User: The target is the heavy metal-associated domain protein from Desulfovibrio: MVLPLKMKINMWEHSKECRMKILKVNGMRCGHCKAAVEEAAAKIPGVSNPVVDLDAKELRYEESAPVDEAALRQAIFDIGFDPQ
The starting antibody Fv, numbered sequentially along its heavy (H:) and light (L:) chains, is: VH: DVQLQESGPSLVKPSQTLSLTCSVTGDFSSIFGWSWIRKFPGNRLEYMGYVNNSGSTYYNPSLKSRISITRDTSKNQYYLDLNSVTTEDTATYYCANNALSYWGQGTLVTVSA VL: DIVLTQSPATLSVTPGNSVSLSCRASQSVLSLLHWYQQKSHESPRLLIKYASELESGIPSRFRGRGRGTRFRLSINSVETEDFGMYFCQQSFSRPLTFGGGTKLEIK

Predicted structure:
């Protein structure tokens, strides 16, 4: 049985939205902070497209595979920020 | 490469405030947070807390209101103040980056009457 | 606080032999367990991060393994420069905590 392409797209988009993650991070004040946190996050397996919003104090990222969230928090702490 | 160096008094009397300075040199442009650790006689290590470049702090609950960690980013200096010390605070004090991969040489502080 | 228990407290070895040091956590720390060496009159030196990742500049005779609550540091063919204290440290939960250490000494 072949599912309609329209249904396949909806299922894919629904699943992708469920994998969008937000991590609150305190102590980020500048563009260098943004770049450093994004770079550190990108090294964690499963983290895709990490983007820092300095005003919201958030790291937003997609899960391309299950992310070890404790390892992600530790990587951000290690460079000097406060993951919540 | 990053170098850290602790400085301050080696002898402090009970009930006084222990004050130490960590001075940082070298290429620390990618390091935003600085920790203090102490090692007691008998080889027990205790994580004390950190300050980041924006002034945000974390303190070990075991030290509660006795500890203050501050910074002067224009001098690349980071400060530890530990209030109301007792002989139980005798230890070697280290500063380090938050990843604990760069350490100062350590400074022994003895609390004695 | 997460308690890290290291064993043995002291380990005597003849240079050239291999050893294994144990660290047990009071609860799971996943892979957020790190190993340090401290020789007399020196600062701690990071050897292994994230249970098994060798720090840059550390000889390959050092190897870490483990996950959860049980971790080991192995030293293959111990050299005279390896004698000293070894500490495990967890970063899973605040406050960060250290084990009580294992002294590696010449037999």
């Amino acid at each position: 049985m072949v599912l309609p392409l329209k249904m396949k797209i909806n299922m894919w988009e629904h699943s992708k939205e469920c994998r969008m993650k937000i991590l609150k991070v305190n102590g980020m004040r500048c563009g260098h902070c943004k770049a450093a946190v994004e770079e550190a996050a990108a090294k964690i397996p499963g983290v895709s497209n990490p983007v820092v919003d300095l005003d919201a104090k958030e790291l937003r990222y997609e899960e391309s595979a299950p992310v070890d969230e404790a390892a992600l928090r530790q990587a951000i702490f290690d460079i000097g920020f406060d993951p919540q | 490469d990053v170098q850290l160096q602790e400085s301050g008094p080696s002898l402090v009397k009970p009930s006084q405030t222990l004050s130490l300075t960590c001075s940082v040199t070298g290429d620390f442009s990618s390091i935003f947070g600085w920790s203090w650790i102490r090692k007691f006689p008998g080889n027990r290590l205790e994580y004390m807390g950190y300050v980041n470049n924006s002034g945000s702090t974390y303190y070990n609950p075991s030290l509660k209101s006795r500890i203050s960690i501050t910074r002067d980013t224009s001098k690349n200096q980071y400060y530890l103040d530990l209030n109301s010390v007792t002989t139980e605070d005798t230890a070697t004090y280290y500063c380090a980056n938050n990843a604990l991969s760069y350490w100062g040489q350590g400074t022994l502080v003895t609390v004695s009457a | 606080d997460i308690v890290l228990t290291q064993s043995p407290a002291t380990l005597s070895v003849t240079p050239g032999n291999s050893v294994s040091l144990s660290c047990r956590a009071s609860q799971s720390v996943l892979s957020l367990l790190h190993w340090y060496q401290q020789k007399s009159h020196e600062s701690p030196r990071l050897l292994i991060k994230y249970a098994s990742e060798l720090e840059s500049g550390i000889p390959s005779r050092f190897r870490g393994r483990g996950r959860g609550t049980r971790f080991r540091l192995s030293i293959n063919s111990v050299e005279t420069e390896d004698f000293g204290m070894y500490f495990c440290q967890q970063s899973f939960s605040r406050p960060l905590t250290f084990g009580g250490g294992t002294k590696l000494e010449i037999k």

Advisor: All structures and outcomes here come from computational prediction, and none is measured in an experiment.

User: The first design is H:Asn98Ser/L:Ser91Gly. What happens?

Advisor: H:Asn98, in CDR-H3, hydrogen-bonds to the backbone of target Phe77 and packs against Phe77 and Asp78. L:Ser91, in CDR-L3, touches and hydrogen-bonds to target Gln74. The pair is disfavored by the calculation, so the starting Fv remains the parent sequence. No reliable pose emerges. Both side chains shrink and may lose their reach, but their effects cannot be separated.

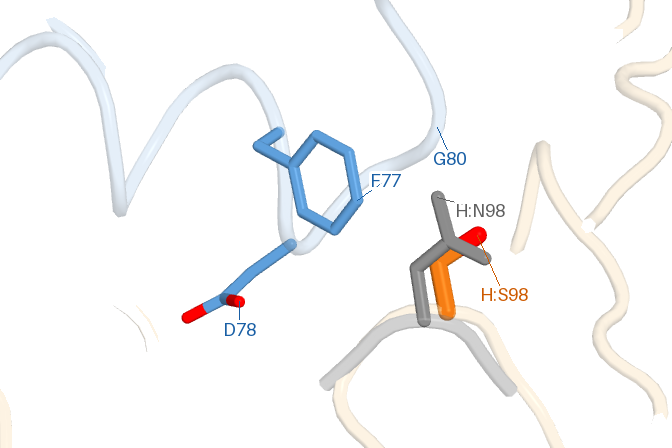
H:Asn98Ser near Phe77, Asp78 and Gly80, with the old side chain gray, the new one orange and target residues blue. In every panel, a dashed line is a polar contact in that particular model; the discussion ignores those that don't recur across predictions.

User: What about L:Ser91Asn by itself?

Advisor: This replaces the hydroxyl that bonds to target Gln74 with an amide. The design performs about the same in silico, and the parent sequence stays. Asparagine keeps the hydrogen bond and packing with Gln74 and also reaches Phe77, apparently an even exchange of polar groups.

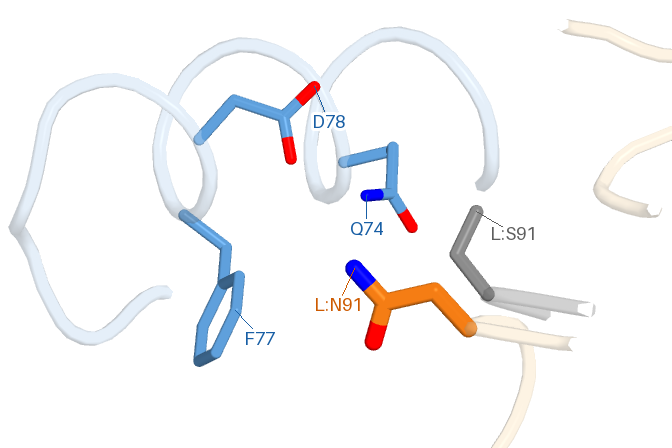
L:Ser91Asn beside target Gln74, Phe77 and Asp78.

User: How does H:Tyr50Val fare?

Advisor: H:Tyr50, in CDR-H2, rests against Phe77 on a target helix. Valine is expected to reduce affinity and is not kept. The model cannot place the complex with confidence, perhaps because a short, branched side chain cannot cover Phe77 as a ring does.

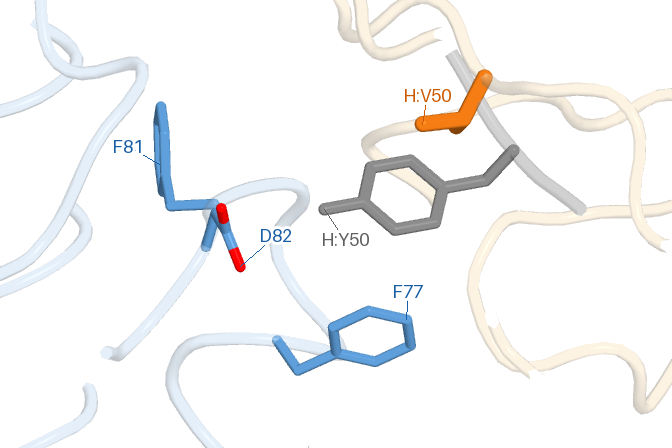
H:Tyr50Val with target Phe77, Phe81 and Asp82.

User: And H:Tyr50Gln?

Advisor: The ring against target Phe77 now gives way to a flexible, polar side chain. This design underperforms in silico, with an uncertain pose. Glutamine is longer than valine but probably still lacks the broad surface that suits a phenylalanine neighbor.

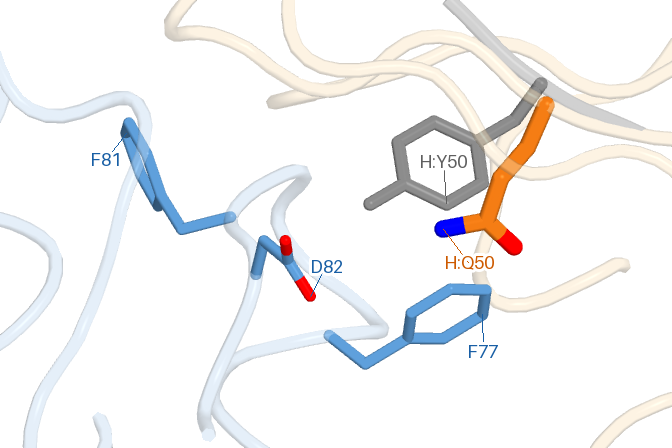
H:Tyr50Gln, overlaid on the parent pose, near target Phe77, Phe81 and Asp82.

User: What does H:Phe32Pro do?

Advisor: H:Phe32, in CDR-H1, packs against target Ala36 and Phe81, while its backbone hydrogen-bonds to that of Ile79. The calculation disfavors proline and yields no dependable complex. Proline removes the aromatic ring, lacks a backbone NH and constrains the loop, any of which could matter.

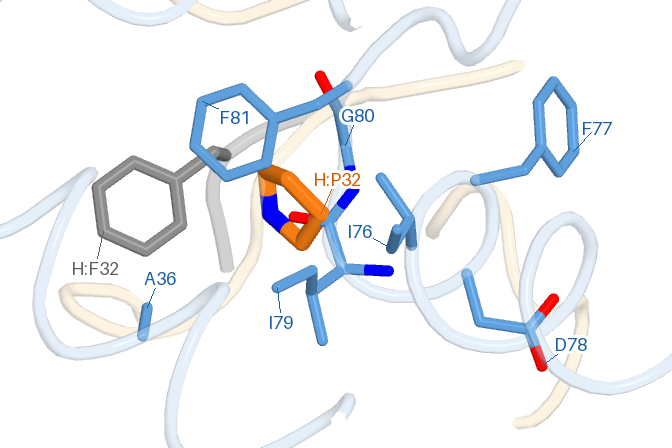
H:Phe32Pro, overlaid on the parent pose, with target Ala36 and the stretch from Ile76 to Phe81.

User: Next is H:Phe32Gly/H:Asn52Leu.

Advisor: Besides the ring against target Ala36 and Phe81, this changes H:Asn52 in CDR-H2, which hydrogen-bonds to the backbone of target Gly80. Affinity is expected to fall, and the parent sequence stands. The binding mode is unresolved. Glycine offers no side chain for packing and leucine has no hydrogen-bonding group, so either could be responsible.

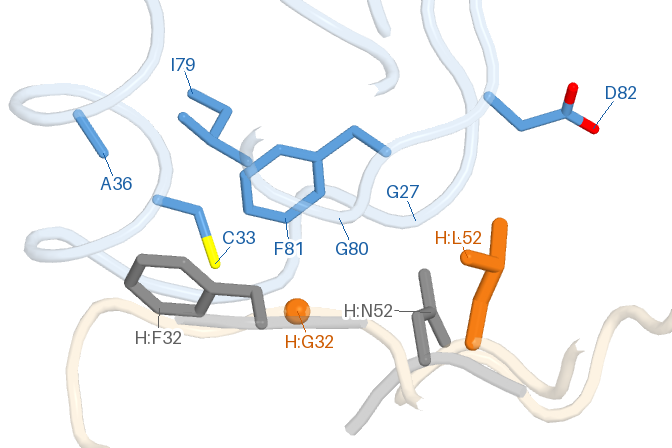
H:Phe32Gly/H:Asn52Leu near target Gly27, Cys33, Ala36 and Ile79 through Asp82.

User: How about H:Asn98Glu?

Advisor: The original amide bonds to the backbone of target Phe77 and lies against Asp78. Glutamate is disfavored by the calculation, and no convincing pose is found. It cannot donate a hydrogen bond to a backbone carbonyl, and its negative charge would probably sit uncomfortably close to Asp78.

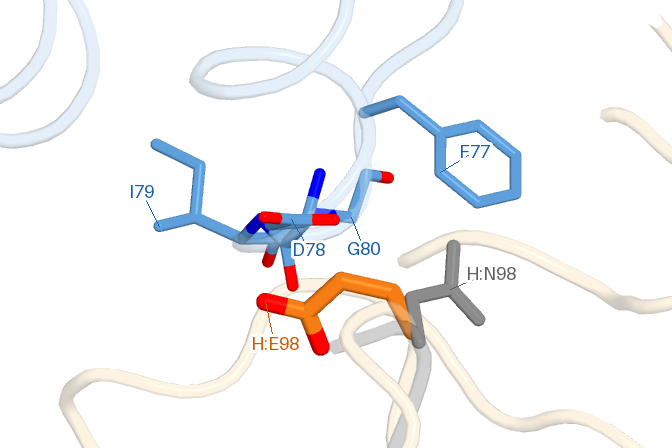
H:Asn98Glu, overlaid on the parent pose, beside target Phe77, Asp78, Ile79 and Gly80.

User: What is predicted for L:Ser91Ala?

Advisor: This strips off the hydroxyl that bonds to target Gln74. The design outperforms the starting Fv in silico and becomes the parent sequence. Alanine still packs against Gln74, so the serine's hydrogen bond appears dispensable.

Contacts also shift elsewhere. H:Phe32 gains packing with target Ile79, and H:Asn52 packs on Gly80 and bonds to Asp82. Meanwhile H:Ser54 loses its packing with Arg29, L:Leu32 with Gln74, and L:Leu96 with Phe77. The benefit may come from this resettling, since the local contact alone does not explain it.

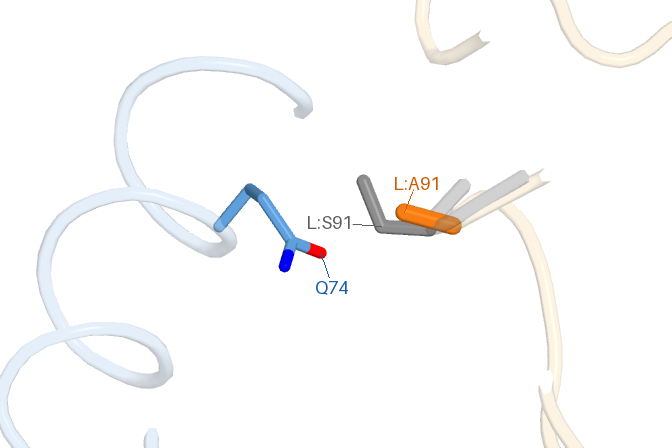
L:Ser91Ala next to target Gln74.

User: From that parent sequence, what about H:Gly33Tyr?

Advisor: H:Gly33, in CDR-H1, only grazes target Ile79 and Gly80. Tyrosine is strongly disfavored by the calculation and leaves no trustworthy pose. The target backbone likely passes too close to leave room for a ring.

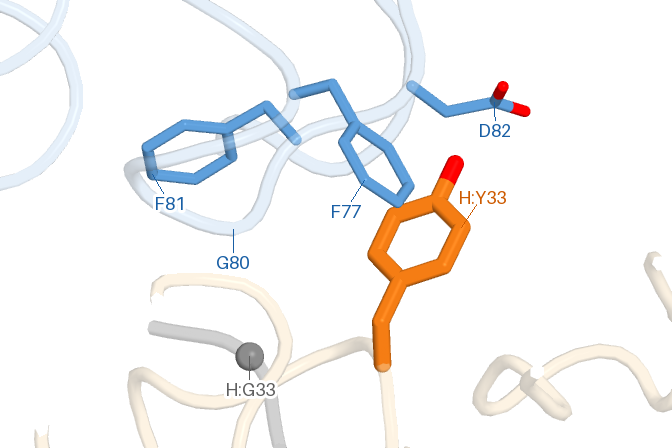
H:Gly33Tyr with target Phe77, Gly80, Phe81 and Asp82.

User: And H:Asn52Thr?

Advisor: H:Asn52 now packs on target Gly80 and hydrogen-bonds to both its backbone and Asp82. Threonine is expected to reduce affinity, so asparagine stays. The pose becomes uncertain. Although polar, threonine is shorter and branched, and probably cannot bridge the same partners.

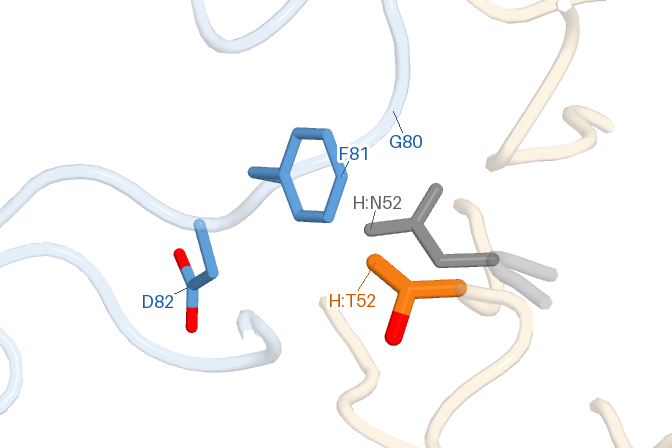
H:Asn52Thr near target Gly80, Phe81 and Asp82.

User: How does H:Tyr50Trp compare?

Advisor: It swaps the ring against target Phe77 for a larger one. The design underperforms the parent sequence in silico, without a well-defined complex. Aromatic character alone seems insufficient, and tyrosine's particular shape or its hydroxyl may matter.

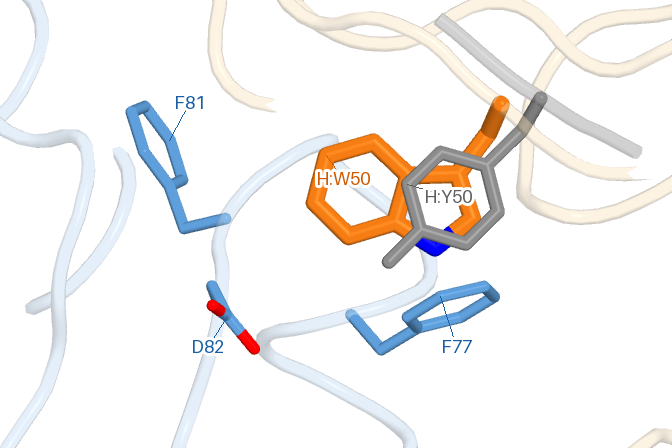
H:Tyr50Trp beside target Phe77, Phe81 and Asp82.

User: What happens with L:Leu96Tyr?

Advisor: L:Leu96, in CDR-L3, has no consistent contact with the target in the parent sequence. Tyrosine is expected to enhance affinity greatly and is carried forward. It packs against target Phe77 and hydrogen-bonds to Gln74, suggesting that its longer, hydroxyl-tipped ring spans a gap that leucine leaves open.

The heavy chain adjusts too. H:Phe32 trades packing on target Ala36 and Ile79 for Cys33. H:Asn52 moves its backbone partner from Gly80 to Phe81 and adds packing on Asp82.

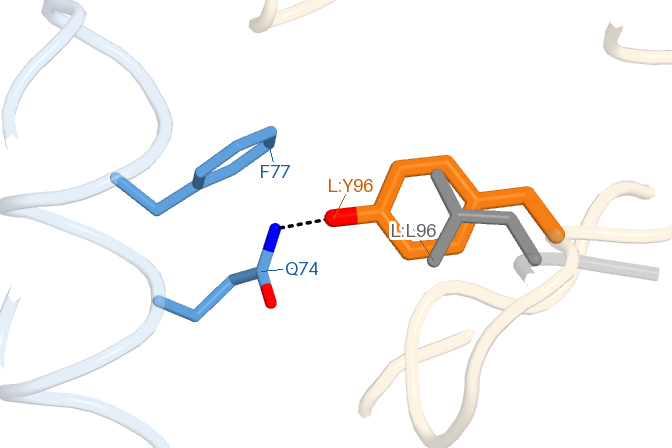
L:Leu96Tyr with target Gln74 and Phe77.

User: What about H:Gly55Asp?

Advisor: H:Gly55, in CDR-H2, makes only glancing contact with target Arg29. The design underperforms badly in silico and is set aside, with no credible pose. The contacts do not explain this, as an acid near arginine might seem attractive. Possibly the loop needs a backbone shape that glycine adopts most easily.

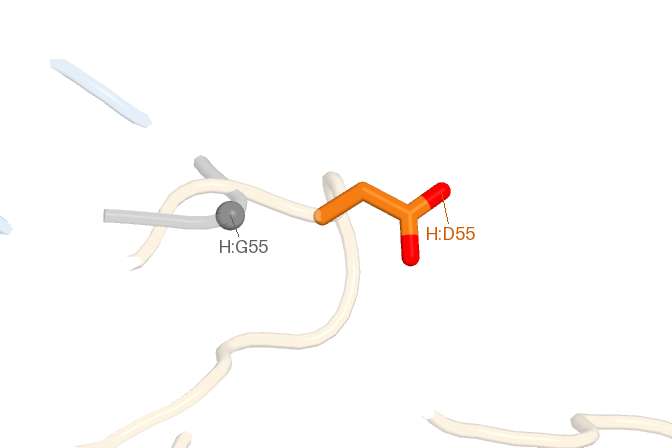
H:Gly55Asp, with no target residue near enough to be drawn.

User: Next is H:Ser101Asp/L:Ala91Arg.

Advisor: H:Ser101, in CDR-H3, has no persistent target contact, and L:Ala91 by now just brushes target Gln74. The calculation favors the pair, making this the new parent sequence. L:Arg91 packs along Gln74 and forms a salt bridge with Asp78, while H:Asp101 still makes no steady contact. The charge pairing is a plausible explanation, but neither mutation is tested alone, so the credit belongs to both together.

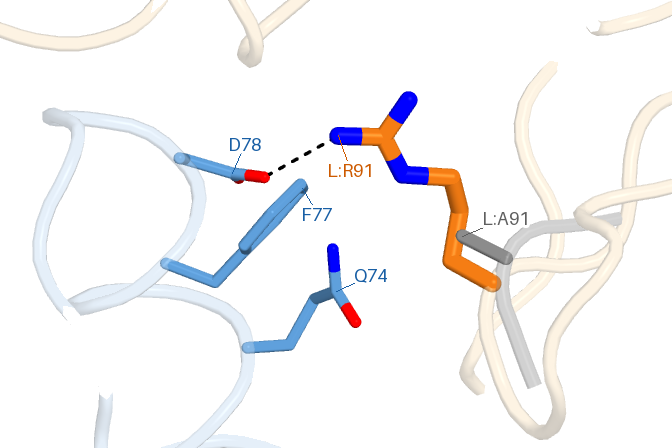
L:Ala91Arg beside target Gln74, Phe77 and Asp78.

User: And H:Asn52Met/L:Arg91Tyr?

Advisor: H:Asn52 packs on target Gly80 and Asp82 and bonds to Asp82 and the Phe81 backbone. L:Arg91 lies along Gln74 and pairs with Asp78. A large drop in affinity is expected, and both mutations are discarded. The model settles on no clear arrangement. Methionine gives up the amide and tyrosine the positive charge, with each one's share of the loss unknown.

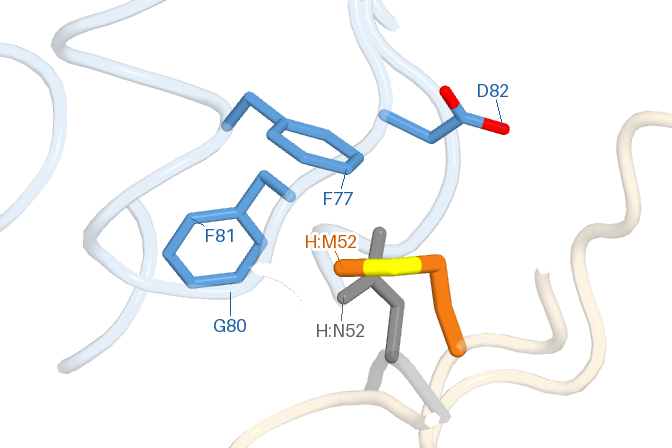
H:Asn52Met near target Phe77, Gly80, Phe81 and Asp82.

User: How does H:Phe32Trp fare?

Advisor: In this parent sequence, H:Phe32 packs against target His32, Cys33, Gly80 and Phe81, with its backbone bonded to Ile79. Tryptophan outperforms it in silico and is carried forward. It retains those contacts and reaches Ala36 as well, while H:Asn52 gains packing on Phe77. The larger ring probably fills more of the space between the target's helix and loop.

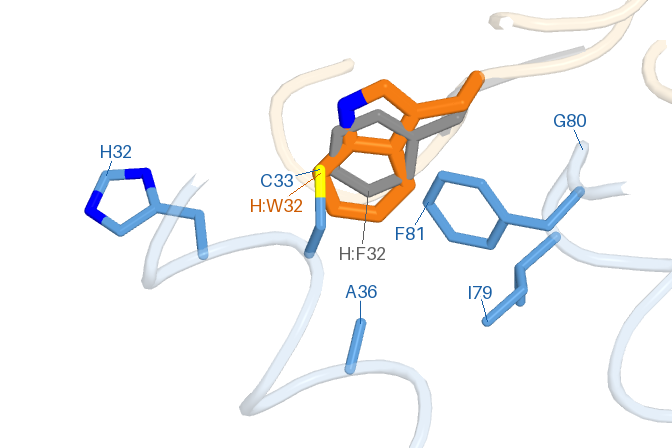
H:Phe32Trp among target His32, Cys33, Ala36, Ile79, Gly80 and Phe81.

User: What about L:Leu30Phe/L:Arg91Ile?

Advisor: L:Leu30, in CDR-L1, sits at the edge of contact with target Ala70, and L:Arg91 engages Gln74 and Asp78. This design is heavily disfavored by the calculation, so the parent sequence is unchanged. No firm pose results. Isoleucine cannot form the salt bridge, and phenylalanine might crowd the helix, but neither effect is isolated.

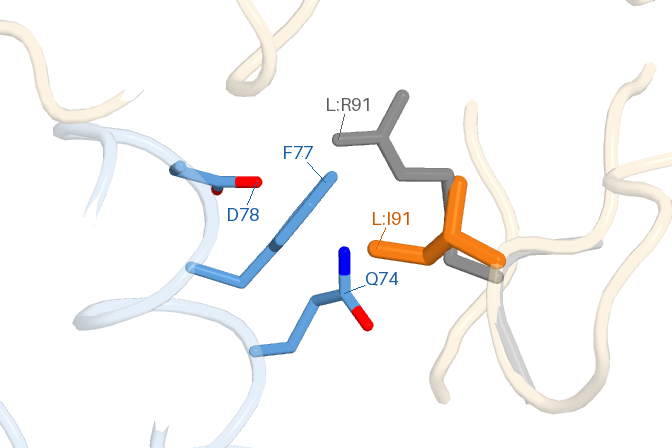
L:Arg91Ile, overlaid on the parent pose, with target Gln74, Phe77 and Asp78.

User: And H:Tyr50Leu?

Advisor: The tyrosine against target Phe77 becomes an aliphatic residue. Leucine is expected to reduce affinity sharply and is not retained. The complex is again poorly defined. Together with valine, glutamine and tryptophan, this suggests a need for tyrosine's specific fit beyond general hydrophobicity.

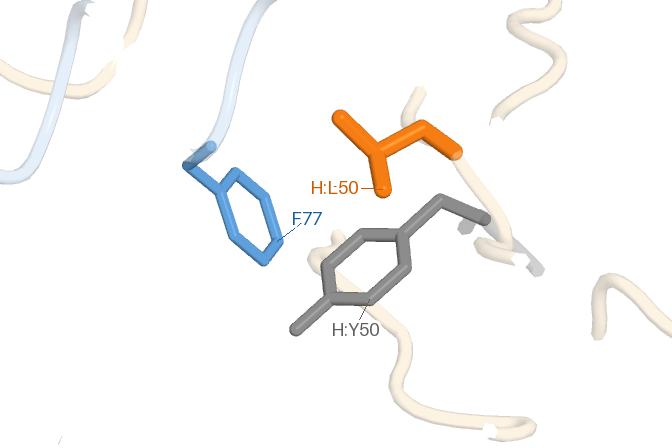
H:Tyr50Leu next to target Phe77.

User: Which design comes out best overall?

Advisor: The one carrying H:Phe32Trp/H:Ser101Asp/L:Ser91Arg/L:Leu96Tyr, which far outperforms the starting Fv in silico and has a confidently predicted interface. Its sequence is: VH: DVQLQESGPSLVKPSQTLSLTCSVTGDFSSIWGWSWIRKFPGNRLEYMGYVNNSGSTYYNPSLKSRISITRDTSKNQYYLDLNSVTTEDTATYYCANNALDYWGQGTLVTVSA VL: DIVLTQSPATLSVTPGNSVSLSCRASQSVLSLLHWYQQKSHESPRLLIKYASELESGIPSRFRGRGRGTRFRLSINSVETEDFGMYFCQQRFSRPYTFGGGTKLEIK

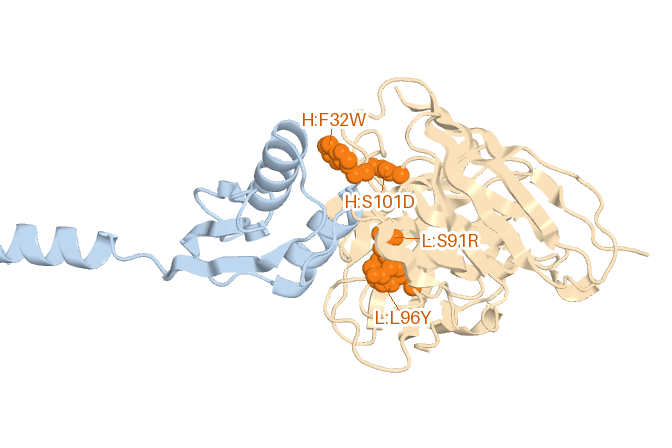
The whole final complex, with the target pale blue, the binder pale orange and side chains that differ from the start as orange spheres.

User: What does this target want from a binder?

Advisor: The predictions favor a binder centered on the target helix bearing Gln74, Phe77 and Asp78, and on the following loop through Asp82. Phe77 is best met by tyrosines at H:50 and L:96, with H:Asn98 bonding to its backbone. A large aromatic at H:32, preferably tryptophan, suits the patch formed by target His32, Cys33, Ala36 and Phe81.

The target's acids are matched by hydrogen-bond donors and positive charge. Asp78 pairs with L:Arg91, favored in combination with H:Asp101, and bonds to L:Tyr50 and the H:Ala99 backbone. Asp82 bonds to H:Asn52, H:Ser54 and H:Ser56, while nearby H:Asn53 engages the backbones of target Gly27 and Gly80. Of these, only L:91 and H:52 are varied, so the others' importance is inferred from the modelled structure.

The calculations argue against tyrosine in place of H:Gly33, aspartate in place of H:Gly55, proline at H:32, an acid at H:98 beside target Asp78, and every replacement tried for H:Tyr50 or H:Asn52. Added bulk is favored where it appears to fill open space, and disfavored where the fit already seems close.